Engineer: The target is a bacterial CULT domain-containing protein: MALDLICKKTDRQTQEKSSPEVQPDIEPVILCKNCNAFVTKPEFAVRTGEGFAQTFANPSGHVFEIGCFAQAPGCSQGSERSSDFTWYPGYDWCIGICRSCTFHLGWIFLPVRQGTGSKFYGLILDHLIFP

The starting antibody Fv, with its heavy chain (HC) and light chain (LC) each numbered sequentially, is: VH: QVQLVQSGAEVKKPGASVKVSCKASGYTFTKHLMHWVRQAPGQGLEWMGYISPNNGDTKYNEKFRGKATMTSDTSASTAYMELSSLRSDDTAVYYCARQQRESGSLDYWGQGTTVTVSS VL: DIVMTQSPSTLSASVGDRVTITCKASQDIDNDLAWYQQKPGKAPKLLISDASNLQSGVPSRFSGSGSGTEFTLTISSLQPDDFATYFCQQFEDPPYTFGQGTKLEIK

Predicted complex (target, then binder):
Amino acid sequence: MALDLICKKTDRQTQEKSSPEVQPDIEPVILCKNCNAFVTKPEFAVRTGEGFAQTFANPSGHVFEIGCFAQAPGCSQGSERSSDFTWYPGYDWCIGICRSCTFHLGWIFLPVRQGTGSKFYGLILDHLIFP
Amino acid sequence: QVQLVQSGAEVKKPGASVKVSCKASGYTFTKHLMHWVRQAPGQGLEWMGYISPNNGDTKYNEKFRGKATMTSDTSASTAYMELSSLRSDDTAVYYCARQQRESGSLDYWGQGTTVTVSS
Amino acid sequence: DIVMTQSPSTLSASVGDRVTITCKASQDIDNDLAWYQQKPGKAPKLLISDASNLQSGVPSRFSGSGSGTEFTLTISSLQPDDFATYFCQQFEDPPYTFGQGTKLEIK
Repeated sequence: MALDLICKKTDRQTQEKSSPEVQPDIEPVILCKNCNAFVTKPEFAVRTGEGFAQTFANPSGHVFEIGCFAQAPGCSQGSERSSDFTWYPGYDWCIGICRSCTFHLGWIFLPVRQGTGSKFYGLILDHLIFP
Repeated sequence: QVQLVQSGAEVKKPGASVKVSCKASGYTFTKHLMHWVRQAPGQGLEWMGYISPNNGDTKYNEKFRGKATMTSDTSASTAYMELSSLRSDDTAVYYCARQQRESGSLDYWGQGTTVTVSS
Repeated sequence: DIVMTQSPSTLSASVGDRVTITCKASQDIDNDLAWYQQKPGKAPKLLISDASNLQSGVPSRFSGSGSGTEFTLTISSLQPDDFATYFCQQFEDPPYTFGQGTKLEIK
């Protein structure tokens, strides 16, 4: 587990588009590689002092390059909550799947104790389409 | 135009099983999850689970695990739900409903299939 | 499981009235909420997705608002066609539970 990979807590934000008479609402989006449905936005990315992308291995030896996001509206829960082999101390996890097609997108990390942090999304970068 | 057409009403005895079909048309079947929702007489709506026709993945409400089995046939654009070991409290209308892309909302519903279980 | 509680259970109102139906979630569901209308003997019909997005073909007198744990469905000027039962549903965490329903009766 990377010592410096700590995702910052972020406040939940209301997403509202600008009025057409003000300016065009053109925002970059991050899509599911399997079905092209909306997953998240670059503005929701959470960075550490070492940068955005981090590499982890699961207990079976599979290697994943992960980016953390404070919000991922297109990612839904695909498993029960688990504490086993978590990559982020203080967090349980569940499988994160594409809301539209169930493709594996990564993991949803949940604080072990209420009020000790915010939920965040560790998404497999190779499973996403970036702008 | 999107349409979900379900199989006809069924009358069963306790202990039997039933398989309800839901034939989809007017959209790409594999791009939308299919949900099943039940409504007992005079009662509200109860979510039973979904299937992803893309890969066959299912998610069940734990209340129906072992009771309901959801499958799909992509070549026929048809989803199925089988109920086993029927009891009188399985009497209900069963709906299939399509999940909207990029939302969890159910934007199109089948007409419902009434399953009546009586001795 | 996330419990969805609707209020009121039954609502009587007159044509032209503004009516409001409330749905409360037992935990934060962001805006992952849908509203449905169901008439006797018919399948439910989606009115509002993602708390506030009006579906195509639904009259503009319907609107939805709220986020987090409290949500409202509003009918700005009640019409005779609006008598029905209304359900909310959350889709934040499975099982994707419905509220118990609100029966709207027109006086």

Analyst: All structures and binding outcomes here are computed predictions, with no measurements behind them.

Engineer: The first trial is HC E102->D, in CDR-H3. What happens?

Analyst: It is predicted to weaken binding greatly. The glutamate lies against target A37 and F38 and hydrogen-bonds to the F38 backbone, while its own backbone bonds to target S100. With aspartate, the antibody has no reliable placement on the target. The charge is unchanged but the side chain is a carbon shorter, so reach probably matters. The starting sequence remains the working design.

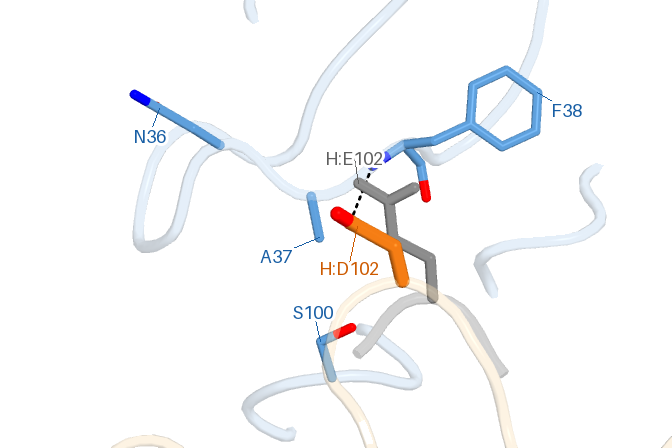
HC E102->D beside target N36, A37, F38 and S100, with the old side chain gray, the new one orange and target residues blue. Each close-up shows one of several predicted models, with close polar atoms joined by dashes; the text counts only contacts that most of the models share.

Engineer: What about HC D57->T, in CDR-H2?

Analyst: Predicted binding is severely impaired, and the mutation is dropped. The aspartate hydrogen-bonds to target T102, whereas the threonine complex is too uncertain to describe. Threonine can also form hydrogen bonds, but its branched side chain may hold the hydroxyl short of where the carboxylate reaches.

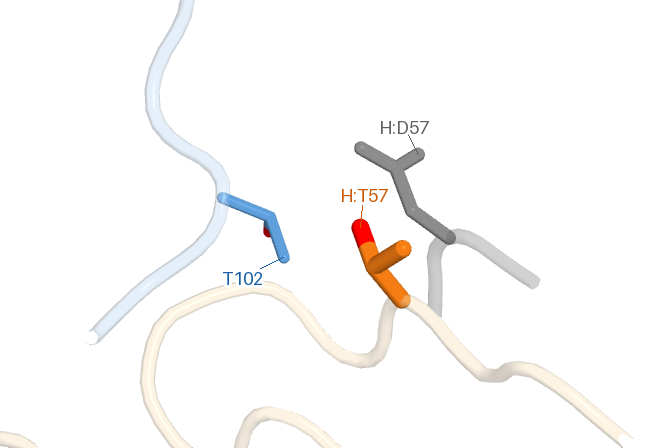
HC D57->T shown with target T102.

Engineer: How does HC R101->V fare in CDR-H3?

Analyst: It is predicted to weaken binding sharply, so arginine stays. HC R101 donates a hydrogen bond to the backbone of target C35. Valine's short, nonpolar side chain cannot do that, which may be why no dependable binding arrangement emerges.

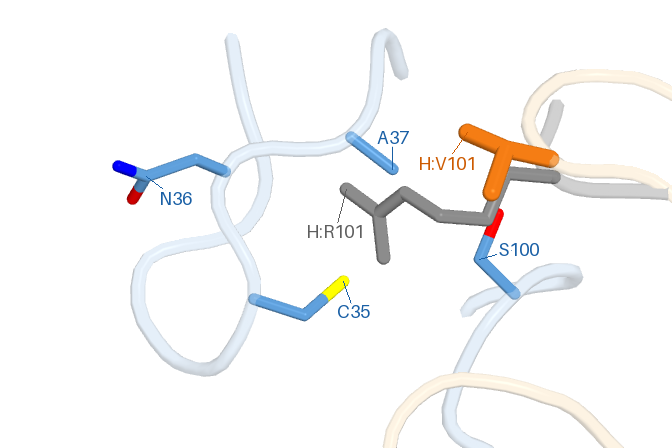
HC R101->V overlaid on the working design's pose, with target C35, N36, A37 and S100.

Engineer: And HC L33->W/HC N55->S, in CDR-H1 and CDR-H2?

Analyst: Together they are predicted to impair binding heavily, and neither is kept. Both original residues meet target T102, the leucine by packing and the asparagine by a hydrogen bond. The variant cannot be placed with confidence. Tryptophan may crowd the site or serine may fall short, but this trial cannot separate the two.

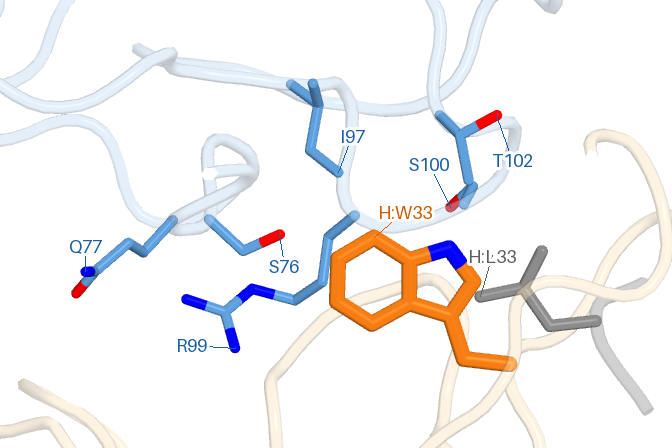
HC L33->W among target S76, Q77, I97, R99, S100 and T102.

Engineer: Back in CDR-H3, what does HC R101->H do?

Analyst: Modelled binding is far weaker, leaving the working design unchanged. Arginine's bond to the target C35 backbone has no identifiable replacement, because the new complex is uncertain. Histidine can donate a hydrogen bond, so this result and valine's together suggest a need for arginine's length, its positive charge or both.

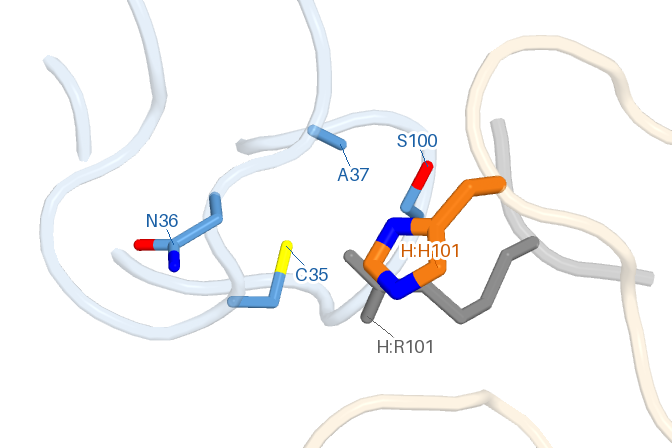
HC R101->H near target C35, N36, A37 and S100.

Engineer: What comes of HC S52->R/LC F91->D, in CDR-H2 and CDR-L3?

Analyst: The pair is predicted to weaken binding drastically and is set aside. HC S52 hydrogen-bonds to the target C101 backbone and rests against target T102, while the backbone of LC F91 bonds to target R99. No trustworthy pose remains. Arginine might be too large for the serine's space, and losing the phenylalanine ring might unsettle CDR-L3, but neither can be singled out.

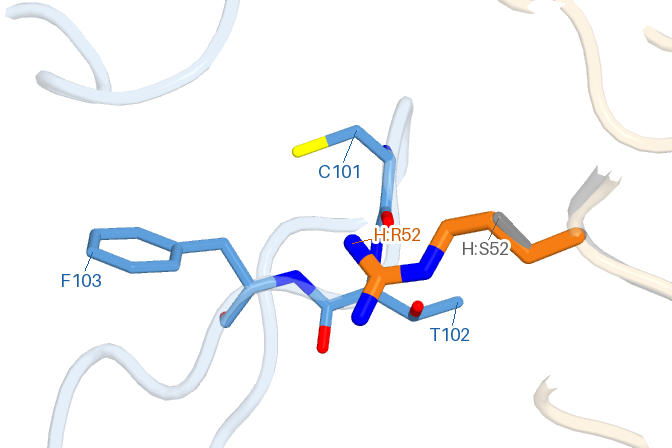
HC S52->R overlaid on the working design's pose, with target C101, T102 and F103.

Engineer: How about HC Q100->I, in CDR-H3?

Analyst: That is predicted to strengthen binding, and it enters the working design. Neither glutamine nor isoleucine touches the target consistently, so contacts do not explain the gain. The position lies between HC Q99, which bonds to the target R99 backbone, and HC R101. A beta-branched residue might steady that stretch of loop, though this is conjecture.

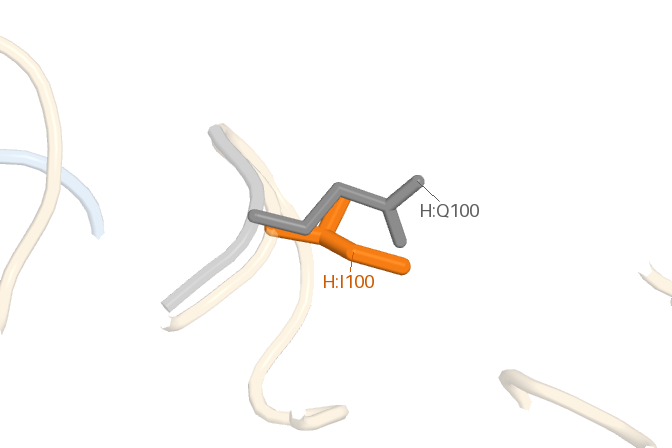
HC Q100->I, with no target residue close enough to draw.

Engineer: On that background, what about LC N31->G/LC D93->I, in CDR-L1 and CDR-L3?

Analyst: Binding is predicted to improve, and both mutations carry forward. LC position 31 has no persistent target contact before or after, and LC position 93 only grazes target Q77 with either side chain. Glycine permits more backbone shapes and isoleucine removes a negative charge, but the contacts reveal no cause, and neither mutation earns the credit alone.

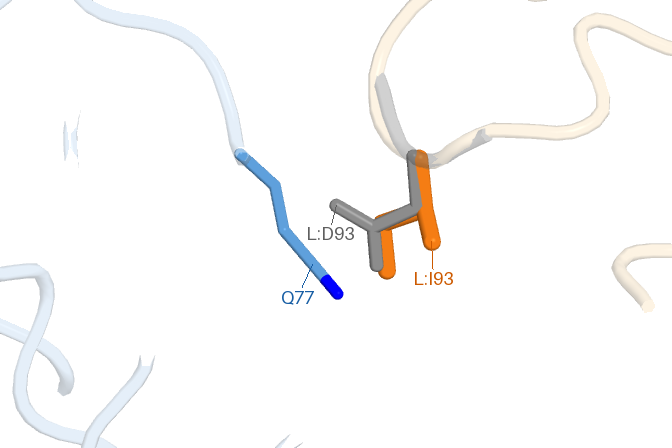
LC D93->I next to target Q77.

Engineer: What is the result of LC D32->W, in CDR-L1?

Analyst: It is predicted to impair binding severely, so aspartate is retained. LC D32 forms a salt bridge with target R99, and with tryptophan the binding geometry is unresolved. A bulky neutral ring probably suits the target's positively charged arginine much less than a compact carboxylate does.

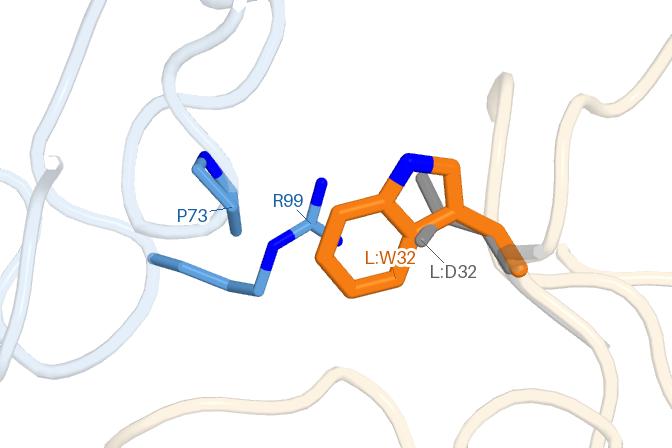
LC D32->W with target P73 and R99.

Engineer: And HC Y50->L/HC E102->I, in CDR-H2 and CDR-H3?

Analyst: Predicted binding weakens greatly, and both are discarded. In the working design the tyrosine only brushes target I97 and T102, while the glutamate keeps its contacts with target A37, F38 and S100. The variant has no convincing fit. Isoleucine's side chain cannot bond to the target F38 backbone, a plausible cause, although removing the tyrosine may also contribute.

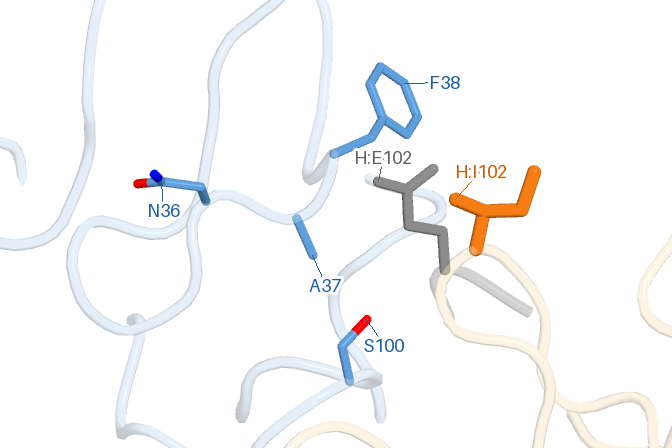
HC E102->I overlaid on the working design's pose, with target N36, A37, F38 and S100.

Engineer: How does HC L33->F/HC G104->S turn out, in CDR-H1 and CDR-H3?

Analyst: This combination is predicted to impair binding sharply and is not adopted. The leucine sits against target T102, and the glycine lightly touches target R99. Their replacements' contacts cannot be assigned reliably. Both mutations add bulk, so crowding is possible at either site, and serine might also alter the loop's shape.

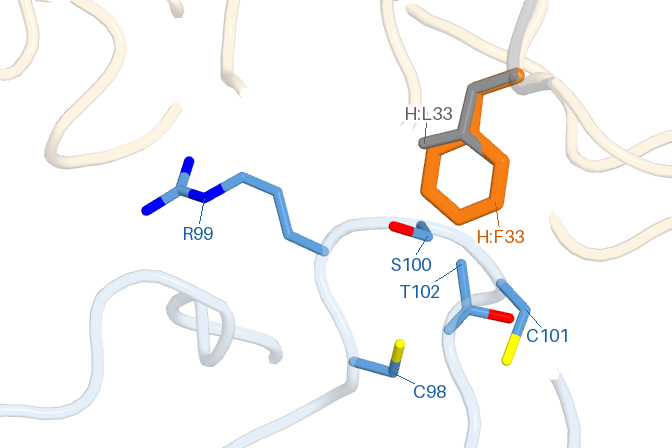
HC L33->F overlaid on the working design's pose, with target C98, R99, S100, C101 and T102.

Engineer: What does HC E102->L do by itself?

Analyst: It is predicted to weaken binding by a wide margin, so glutamate stays. Its packing against target A37 and F38 and its bonds to target F38 and S100 give way to an ill-defined complex. Leucine offers a nonpolar surface without a carboxylate, and aspartate a carboxylate with less reach. The site appears to need length and a hydrogen-bond acceptor together.

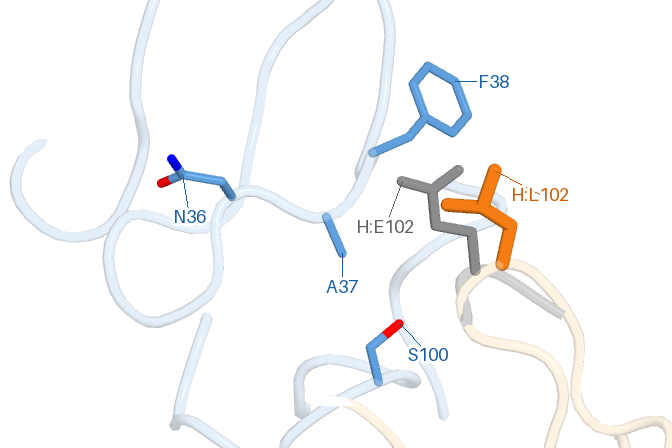
HC E102->L beside target N36, A37, F38 and S100.

Engineer: What happens with HC S52->N, in CDR-H2?

Analyst: It is predicted to improve binding and joins the working design. By this stage the serine only rests against target T102, whereas asparagine hydrogen-bonds to both that threonine and the target C101 backbone. Its amide can donate and accept, which likely suits these neighboring polar groups. Elsewhere, HC K59 gains a salt bridge with target E80 and LC P94 settles against target Q77, while HC N55 loses its bond to target T102. The benefit may therefore involve a wider adjustment.

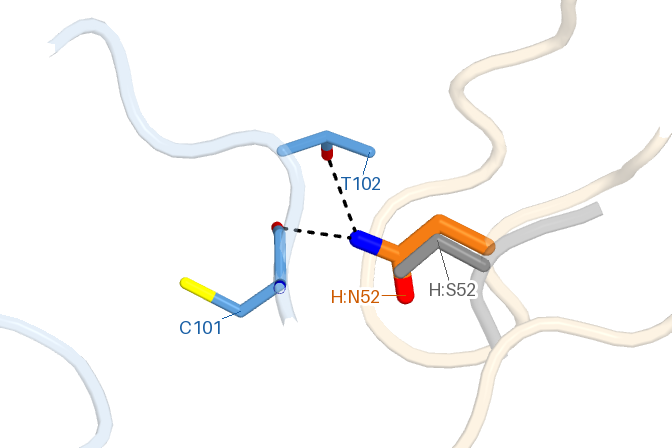
HC S52->N with target C101 and T102.

Engineer: And HC D57->N, in the same loop?

Analyst: That is predicted to weaken binding, so aspartate remains. Both residues hydrogen-bond to target T102, and the contacts alone do not account for the difference. A charged carboxylate may be the better acceptor, which would also fit the earlier threonine result.

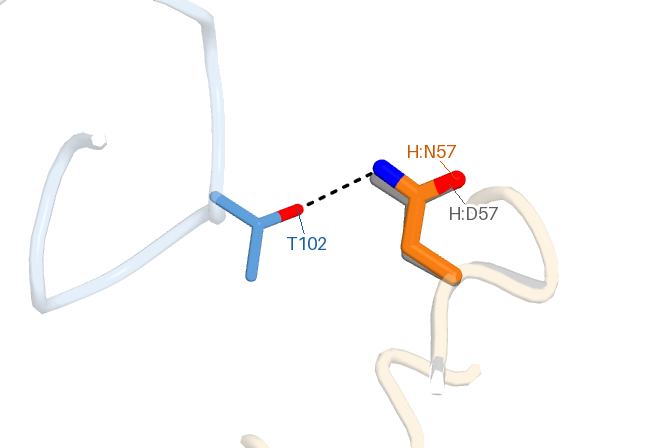
HC D57->N alongside target T102.

Engineer: Which design comes out best overall?

Analyst: The one carrying HC S52->N/HC Q100->I/LC N31->G/LC D93->I. It is predicted to bind far more strongly than the start, with a confidently modelled interface. Its sequence is: VH: QVQLVQSGAEVKKPGASVKVSCKASGYTFTKHLMHWVRQAPGQGLEWMGYINPNNGDTKYNEKFRGKATMTSDTSASTAYMELSSLRSDDTAVYYCARQIRESGSLDYWGQGTTVTVSS VL: DIVMTQSPSTLSASVGDRVTITCKASQDIDGDLAWYQQKPGKAPKLLISDASNLQSGVPSRFSGSGSGTEFTLTISSLQPDDFATYFCQQFEIPPYTFGQGTKLEIK

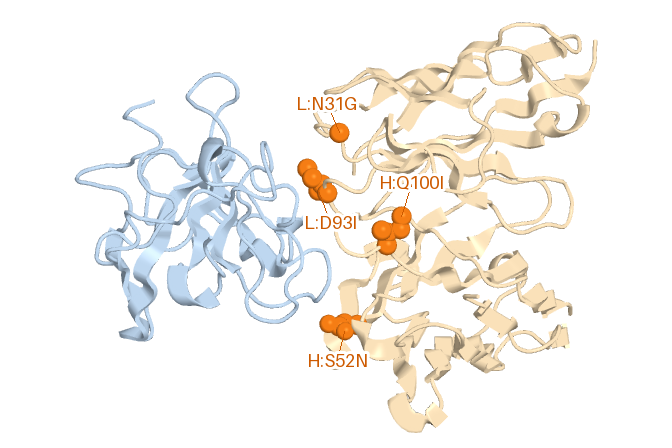
The whole final complex, with the target pale blue, the binder pale orange and side chains that differ from the start as orange spheres.

Engineer: So what does this target want from a binder?

Analyst: The predictions favor well-placed polar groups against its loops, often aimed at the backbone. Target C35 through F38 is best served by long side chains, with HC R101 as donor and HC E102 as acceptor and packing surface. Around target C101 and T102, they favor an amide at HC 52 and a carboxylate at HC 57, with HC L33 and HC Y50 providing packing.

Target R99 takes a salt bridge from LC D32 and hydrogen bonds from HC Q99 and the LC F91 backbone. The final model also pairs LC D30 and LC E92 with target K119, and HC K59 with target E80, though no trial tests those charges. At positions with little or no contact, the predictions favor isoleucine at HC 100, and LC G31 with LC I93 as a pair.

They argue against shortening HC R101 or HC E102, making either nonpolar, or removing the carboxylate at HC 57 or LC 32. Aromatic rings at HC 33 and arginine at HC 52 also look risky, although that evidence comes only from paired mutations.